The starting design was a 79-residue minibinder that laid its second helix across a surface made mostly of loops on its target, a bacterial OB-fold domain-containing protein from a Verrucomicrobiota bacterium. All structures and binding effects here are model predictions, and experiments might show something different.

Target sequence: MRPARRTGHRPGPMNRNPAIRMSRRRTALAALAFAALLLPACRRAGSDVLGVAPAGTAVTVGTAMGTPTRQPVTVSGVMVEKCPVAGCWFVLKDDSGSIKVDTKSAGFVVVDVPVGTRITVGGRVDRDGTQPVIAADGIRY

Starting design: GMNFSEEELEDYRRRFEEMKAAGKPTDRELRNFFYTVIAMSPGPPPSVEDVKKLFRRIEKAKTADEKFEIFMKFVRENQ

The two are predicted to dock like this:
Amino acid sequence: MRPARRTGHRPGPMNRNPAIRMSRRRTALAALAFAALLLPACRRAGSDVLGVAPAGTAVTVGTAMGTPTRQPVTVSGVMVEKCPVAGCWFVLKDDSGSIKVDTKSAGFVVVDVPVGTRITVGGRVDRDGTQPVIAADGIRY
Amino acid sequence: GMNFSEEELEDYRRRFEEMKAAGKPTDRELRNFFYTVIAMSPGPPPSVEDVKKLFRRIEKAKTADEKFEIFMKFVRENQ
């Protein structure tokens, strides 16, 4: 029995970009880890994910509004309004306030998420003029 | 109009091809993708009514490829 020849095991001629090979290996491992996170049938009972699944402990909307820009946050609340054209933004509300959430930079929209849905958002605090917003990385609902 | 560059349109086609290579996209996934492209419009997006009409046409198509070509024709018509 002969083992099959392994692809990519031999180092090629040395070049000036050894970090690129390291990056490709890390990228492949990250892709496998991402696929493993999706194995549980894409859904837990009664929840869906768009973008990157939120992680960490949720803070209040009011705490997020007072958080410095570029800081990561996780916030839970109810969607009380959304953009009528495509759902590229929505307003998240809890007992402490409301904050606009922008989904465009993360490459998803909430067109199919009804107003009234309870949502957990992971993202970063940003500003639109003087108003704080969350630049979402992802949501769970 | 929407005012996408040819490079942006080529990028969206490439993303669509990647979705197909990763597995058969569901209608829900395609719908989210097409709405995301509309949301990224550099110029004014089409009206809500025109977008609803677009998606009624897309819904009638049977394959992801047909749906994508209907979508891209709409985008080019609204440039």
């Amino acid at each position: 029995m002969r083992p099959a020849r392994r692809t990519g095991h031999r180092p090629g001629p040395m070049n000036r970009n050894p970090a690129i090979r390291m990056s490709r290996r890390r990228t492949a491992l990250a892709a496998l880890a991402f696929a493993a996170l999706l194995l549980p049938a894409c859904r837990r009972a009664g929840s869906d994910v768009l973008g990157v699944a939120p992680a960490g402990t949720a803070v209040t909307v009011g705490t997020a509004m007072g958080t410095p820009t570029r800081q990561p946050v996780t916030v839970s609340g109810v969607m009380v309004e959304k953009c009528p054209v495509a759902g590229c933004w929505f307003v998240l509300k809890d007992d402490s306030g409301s904050i606009k959430v922008d989904t465009k930079s993360a490459g998803f929209v909430v067109v199919d998420v009804p107003v009234g849905t309870r949502i957990t958002v992971g993202g970063r605090v940003d500003r639109d003029g003087t108003q704080p917003v969350i630049a979402a990385d992802g949501i769970r609902y | 109009g929407m005012n996408f560059s040819e490079e942006e349109l080529e990028d969206y086609r490439r993303r669509f091809e990647e979705m197909k290579a990763a597995g058969k996209p569901t209608d829900r996934e395609l719908r989210n993708f097409f709405y995301t492209v509309i949301a990224m419009s550099p110029g004014p997006p089409p009206s809500v009514e025109d977008v609803k009409k677009l998606f009624r046409r897309i819904e009638k198509a049977k394959t992801a490829d047909e749906k994508f070509e209907i979508f891209m024709k709409f985008v080019r018509e609204n440039q």

At one end of that helix, binder Arg28 hydrogen-bonded to target Tyr141, Arg31 made a salt bridge with target Asp112, and Asn32 hydrogen-bonded to the backbone of target Val109. Further along, binder Tyr35 lay against target Ala86 and Val111, Thr36 against target Gly107, Ala39 against target Cys88 and Lys104, and Met40 against the same lysine. From the third helix, binder Val48 reached target Val85.

The first variant was N32Q+Y35F, and its predicted binding improved. Binder Gln32, longer by a methylene, kept the hydrogen bond to the target's Val109 backbone, while Phe35 covered target Ala86 and Val111 without the hydroxyl. Binder Val48 gained contact with target Pro84, and Arg31 packed less closely against target Asp112 but kept its salt bridge. Neither mutation could be credited alone, and both entered the working design.

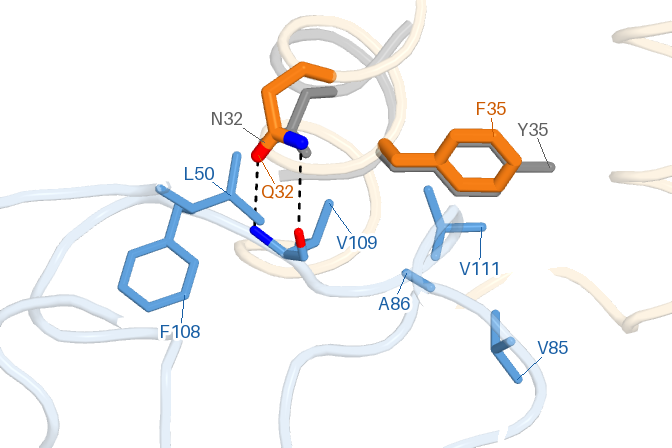
Y35F and N32Q are shown near target Ala86, Val109 and Val111, with old side chains gray, new ones orange and target residues blue. Only one of the repeated predictions is pictured each time, with dashes for its possible hydrogen bonds; the text follows the consensus of the predictions, so the two can differ.

Within the binder, the Q32T+I38N change sharply decreased predicted affinity. Binder Gln32 had bonded to the target's Val109 backbone, whereas Ile38 had only grazed target Val85 and Ala86. The variant could not be placed reliably and was dropped. Threonine may have been too short to reach that backbone, though the polar replacement for Ile38 could also have contributed.

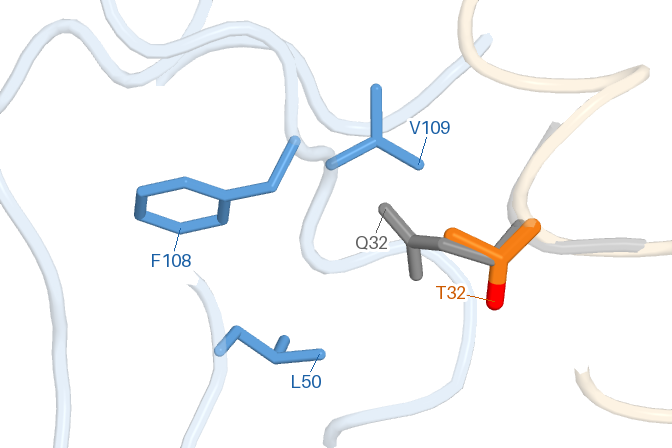
Q32T is overlaid on the earlier pose beside target Leu50, Phe108 and Val109.

The computed outcome of Q32I+M40E+P45I was a large loss of binding, with no dependable pose. Isoleucine had no amide to offer the target's Val109 backbone. The variant also replaced binder Met40, which had leaned on target Lys104, and Pro45, a loop residue resting on target Val85. Any attraction between the new glutamate and that lysine was evidently not enough.

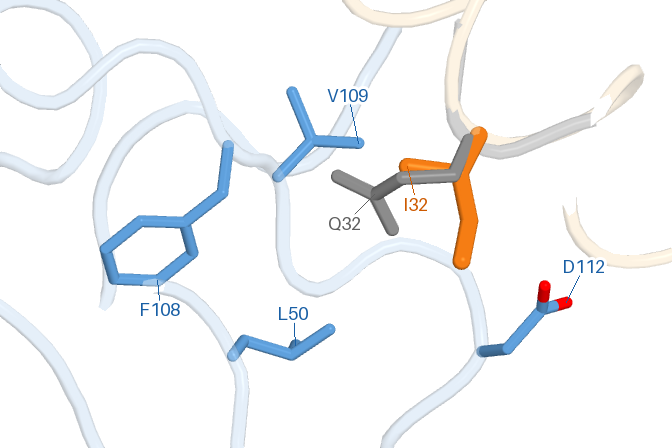
Q32I is superposed on the earlier pose near target Phe108, Val109 and Asp112.

Next came R31E, and modelled binding worsened greatly. Binder Arg31 had paired with target Asp112, so glutamate presumably replaced an attraction with a repulsion between carboxylates. This single mutation left no convincing complex, and the working design kept its arginine.

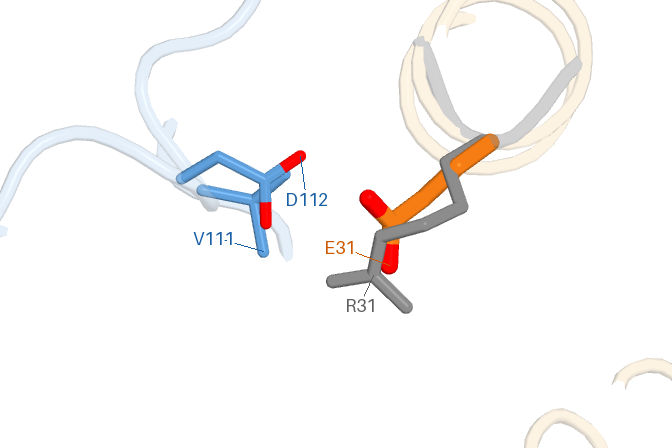
R31E is laid onto the earlier pose beside target Val111 and Asp112.

The S41M change increased the binder's predicted affinity. Neither serine nor methionine at this loop position made a lasting contact with the target, and nearby binder Pro45 eased away from target Val85. The contacts did not explain the gain, but Met41 was carried forward.

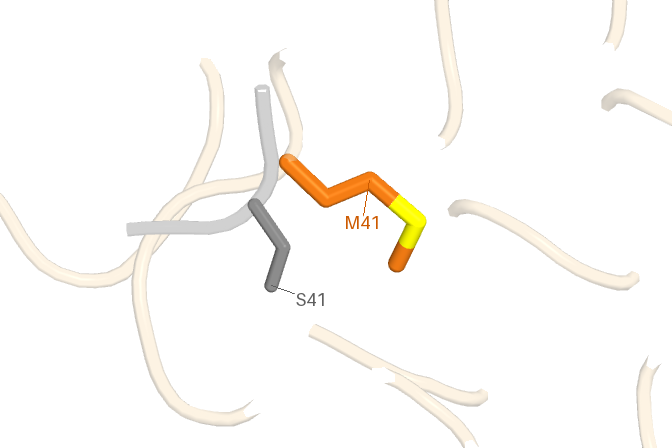
S41M is shown with no target residue close enough to be drawn.

For R28F+F33L+E69K, the predicted outcome was an improvement in binding. Binder position 28 traded its hydrogen bond to target Tyr141 for packing against target Leu50, a natural partner for a nonpolar ring. Binder positions 33, in the second helix, and 69, in the fourth, had no persistent target contact before or after. The new hydrophobic contact was a plausible cause, though it was not tested alone, and all three mutations joined the working design.

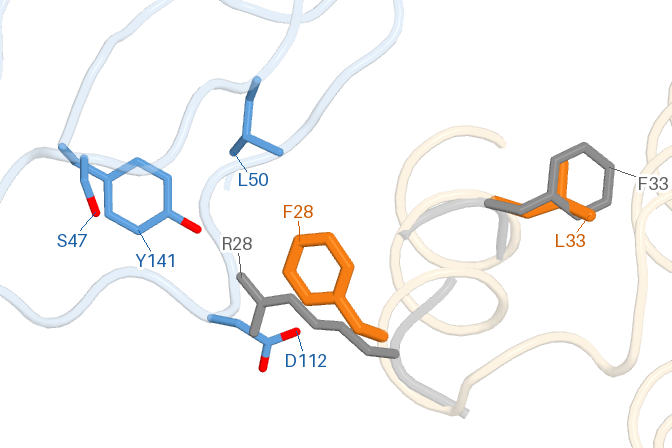
R28F and F33L are shown with target Leu50, Asp112 and Tyr141.

With R31H, computed binding became far worse. Binder Arg31 had both lain against target Asp112 and paired with its charge, and the histidine variant found no reliable placement. Histidine is shorter and mostly uncharged at neutral pH, so avoiding repulsion was apparently insufficient; the site seemed to need reach and positive charge.

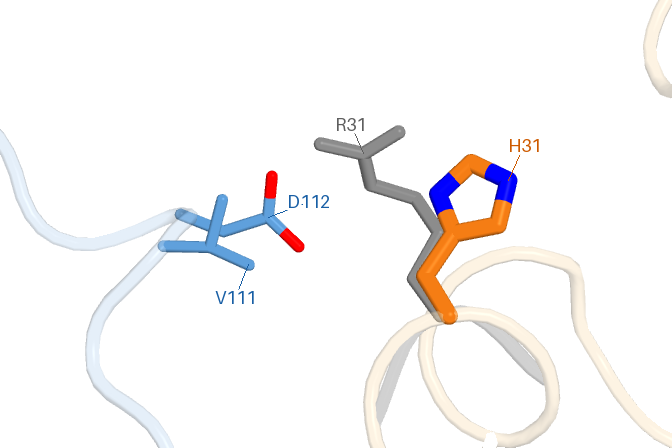
R31H is overlaid on the earlier pose next to target Val111 and Asp112.

The Q32L change greatly decreased expected affinity and left the binder's position uncertain. Leucine is about as large as glutamine, but its side chain cannot hydrogen-bond to the backbone of target Val109. As a lone mutation, it suggested that the amide at binder position 32 mattered more than the bulk, and glutamine stayed.

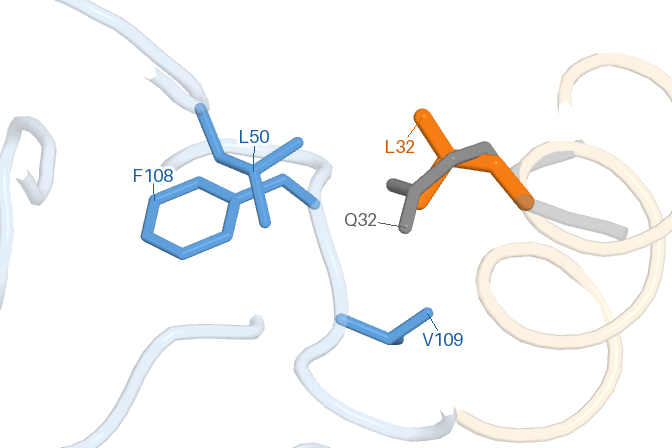
Q32L is superposed on the earlier pose near target Leu50, Phe108 and Val109.

The modelled outcome of F35H+P46L was a large loss of binding. Binder His35 still met target Ala86, Val109 and Val111, Leu46 in the loop brushed target Val85 as proline had, and Phe28 even gained contact with target Asp112. The contacts alone therefore gave no explanation. A polar imidazole may have suited that nonpolar patch poorly, or losing the proline may have loosened the loop.

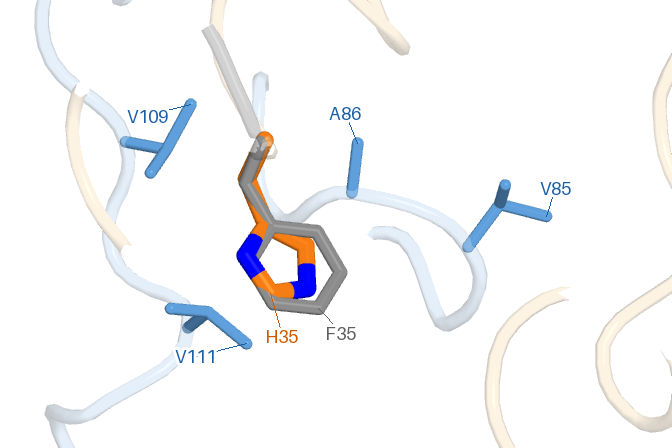
F35H is shown against target Val85, Ala86, Val109 and Val111.

The next variant carried R31N+Q32I+T36M, and predicted binding fell steeply, with no trustworthy pose. It removed both the charge facing target Asp112 and the amide facing the target's Val109 backbone, and lengthened the side chain over target Gly107. Given the single mutations at binder positions 31 and 32, those losses probably sufficed, so little could be learned about Met36.

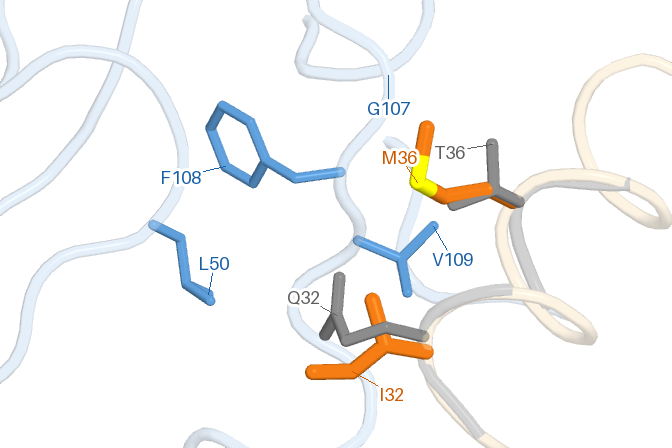
T36M and Q32I are laid onto the earlier pose beside target Gly107, Phe108 and Val109.

Within the binder, R31I+F35L+M40K strongly decreased computed affinity, and no well-defined complex emerged. Isoleucine could not form the salt bridge to target Asp112, and leucine lacked the ring that had covered target Ala86, Val109 and Val111. Binder Lys40 would also have brought a like charge toward target Lys104, where methionine had rested. Any of these could have hurt.

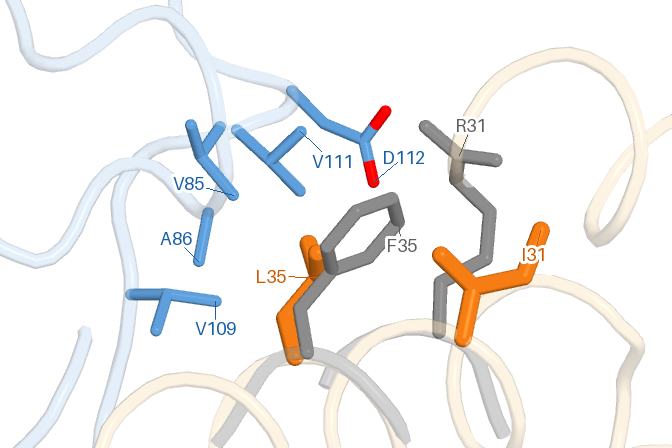
F35L and R31I are overlaid on the earlier pose near target Ala86, Val111 and Asp112.

The result of Q32R+F35W was a large predicted loss of binding. Both side chains grew, one where glutamine had bonded to the target's Val109 backbone and the other where phenylalanine had lain on target Ala86, Val109 and Val111. Arginine can donate hydrogen bonds and tryptophan is aromatic, so size or geometry may have been the trouble, but there was no reliable pose to inspect.

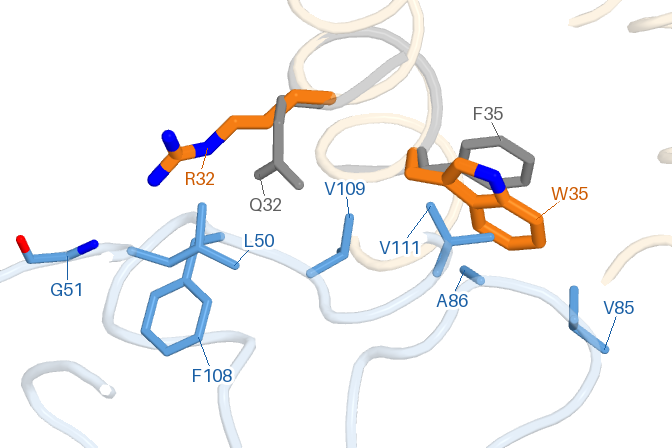
F35W and Q32R are superposed on the earlier pose with target Leu50, Ala86, Val109 and Val111.

Then came F28W+F35L+A39L, for which modelled binding worsened severely and the pose was unresolved. Binder Ala39 had sat directly against target Cys88, where a leucine might have propped the helix away. The larger ring beside target Leu50 and the loss of the ring at binder position 35 were also possible causes.

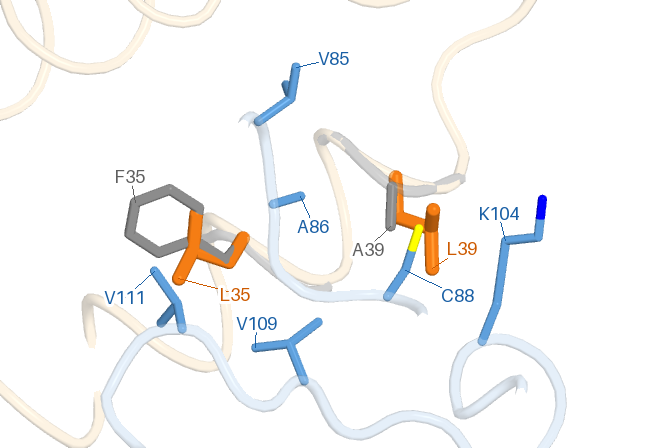
A39L and F35L are laid onto the earlier pose near target Ala86, Cys88, Lys104 and Val111.

The F28L+F35H change greatly lowered predicted affinity. The binder shifted, with Leu28 meeting target Asp112 instead of Leu50, and His35 keeping target Ala86 and Val111 but losing Val109. A new hydrogen bond from the binder's Ala39 backbone to target Lys104 did not compensate. Histidine again seemed a poor match for the nonpolar patch, although again it was not the only mutation.

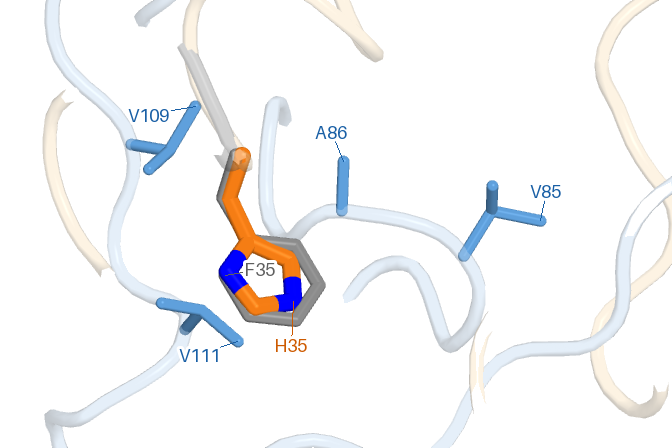
F35H is shown near target Ala86, Val109 and Val111, with the old binder laid onto the new pose.

The computed outcome of F28M+M40S was a loss of binding. Binder Met28 only skimmed target Leu50, Asp112 and Tyr141, where phenylalanine had packed against the leucine, and Ser40 scarcely reached target Lys104. Thinner packing at both ends of the helix was the likely reason, and the working design stayed as it was.

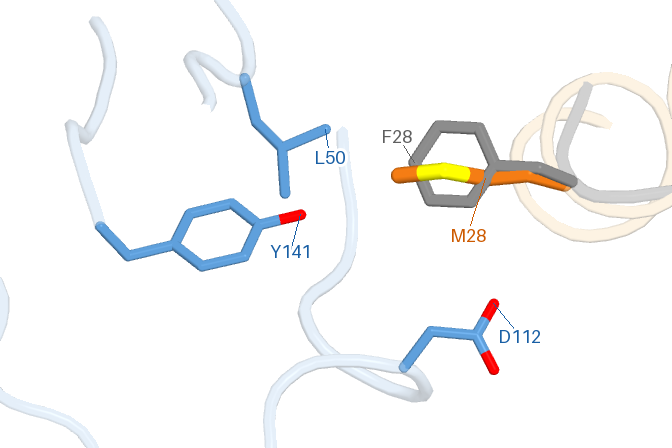
F28M is shown among target Leu50, Asp112 and Tyr141.

With F35Y+T36W, predicted binding improved. Binder position 35 returned to tyrosine and kept its contacts with target Ala86, Val109 and Val111. Where binder Thr36 had met only target Gly107, Trp36 spread over Gly107 and Val109 and hydrogen-bonded to the target's Lys104 backbone. Glycine leaves room for a broad ring, and the indole NH can donate to a backbone carbonyl, so tryptophan was a plausible contributor, though its effect was not isolated. Both mutations were kept.

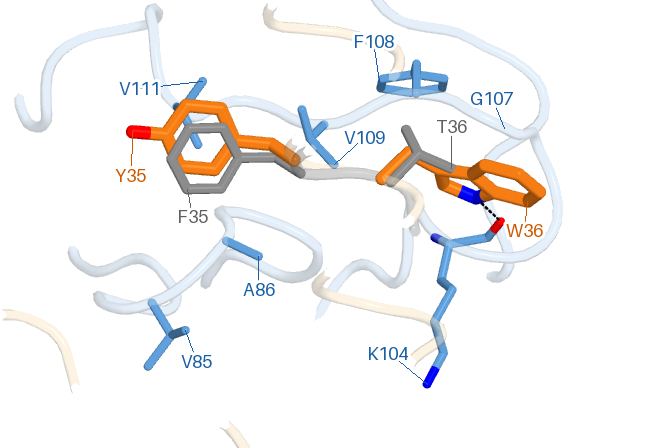
F35Y and T36W are shown with target Ala86, Lys104, Gly107, Val109 and Val111.

Within the binder, the F28K+R31Y change decreased expected affinity. The pose shifted, Lys28 gave up target Leu50 for glancing contact with target Asp112 and Tyr141, and Tyr31 held no lasting contact in place of the salt bridge. A positive charge one helical turn away apparently could not make up for losing both the arginine and the ring, and neither mutation was retained.

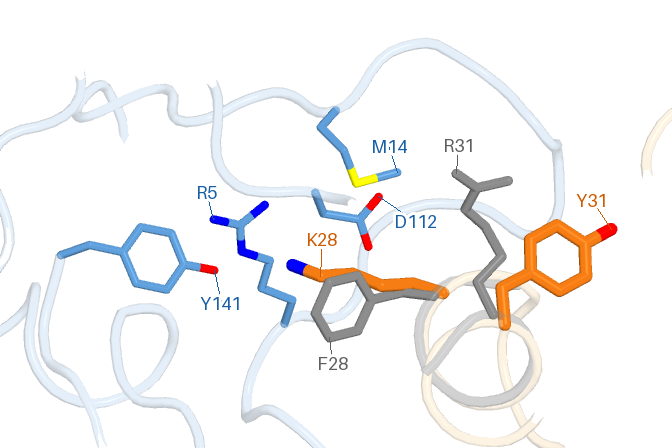
F28K and R31Y are shown near target Asp112 and Tyr141, with the old binder laid onto the new pose.

The best design overall was thus the one produced by F35Y+T36W. It differed from the start by R28F+N32Q+F33L+T36W+S41M+E69K and was predicted to bind far better, with a confidently modelled interface.

Final design: GMNFSEEELEDYRRRFEEMKAAGKPTDFELRQLFYWVIAMMPGPPPSVEDVKKLFRRIEKAKTADEKFKIFMKFVRENQ

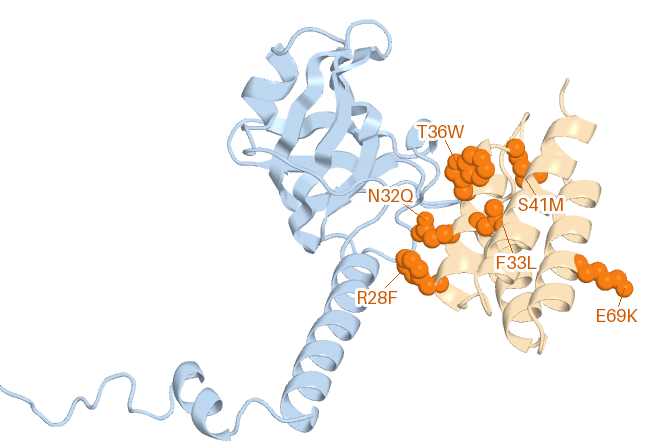
The whole final complex is shown with the target pale blue, the binder pale orange and the side chains that differ from the start as orange spheres.

Against this target, the predictions favored a helix combining polar anchors with aromatic packing. The best-supported anchors were binder Arg31, whose long, positive side chain paired with target Asp112, and an amide at position 32, glutamine in the best design, for the target's Val109 backbone. Around them, the favored binder residues were phenylalanine or tyrosine at 35 over target Ala86, Val109 and Val111, tryptophan at 36 over target Gly107 and bonded to the Lys104 backbone, and phenylalanine at 28 against target Leu50. A small Ala39 at target Cys88, Met40 along target Lys104, and Val48 on target Pro84 and Val85 completed the binder's face.

The predictions argued most clearly against removing or reversing the charge at binder position 31 and against a nonpolar side chain at 32. They also disfavored histidine, leucine or tryptophan at 35, added bulk at 39, a short or charged residue at 40, and giving up the phenyl ring at 28, though those lessons came only from combined mutations and were less certain.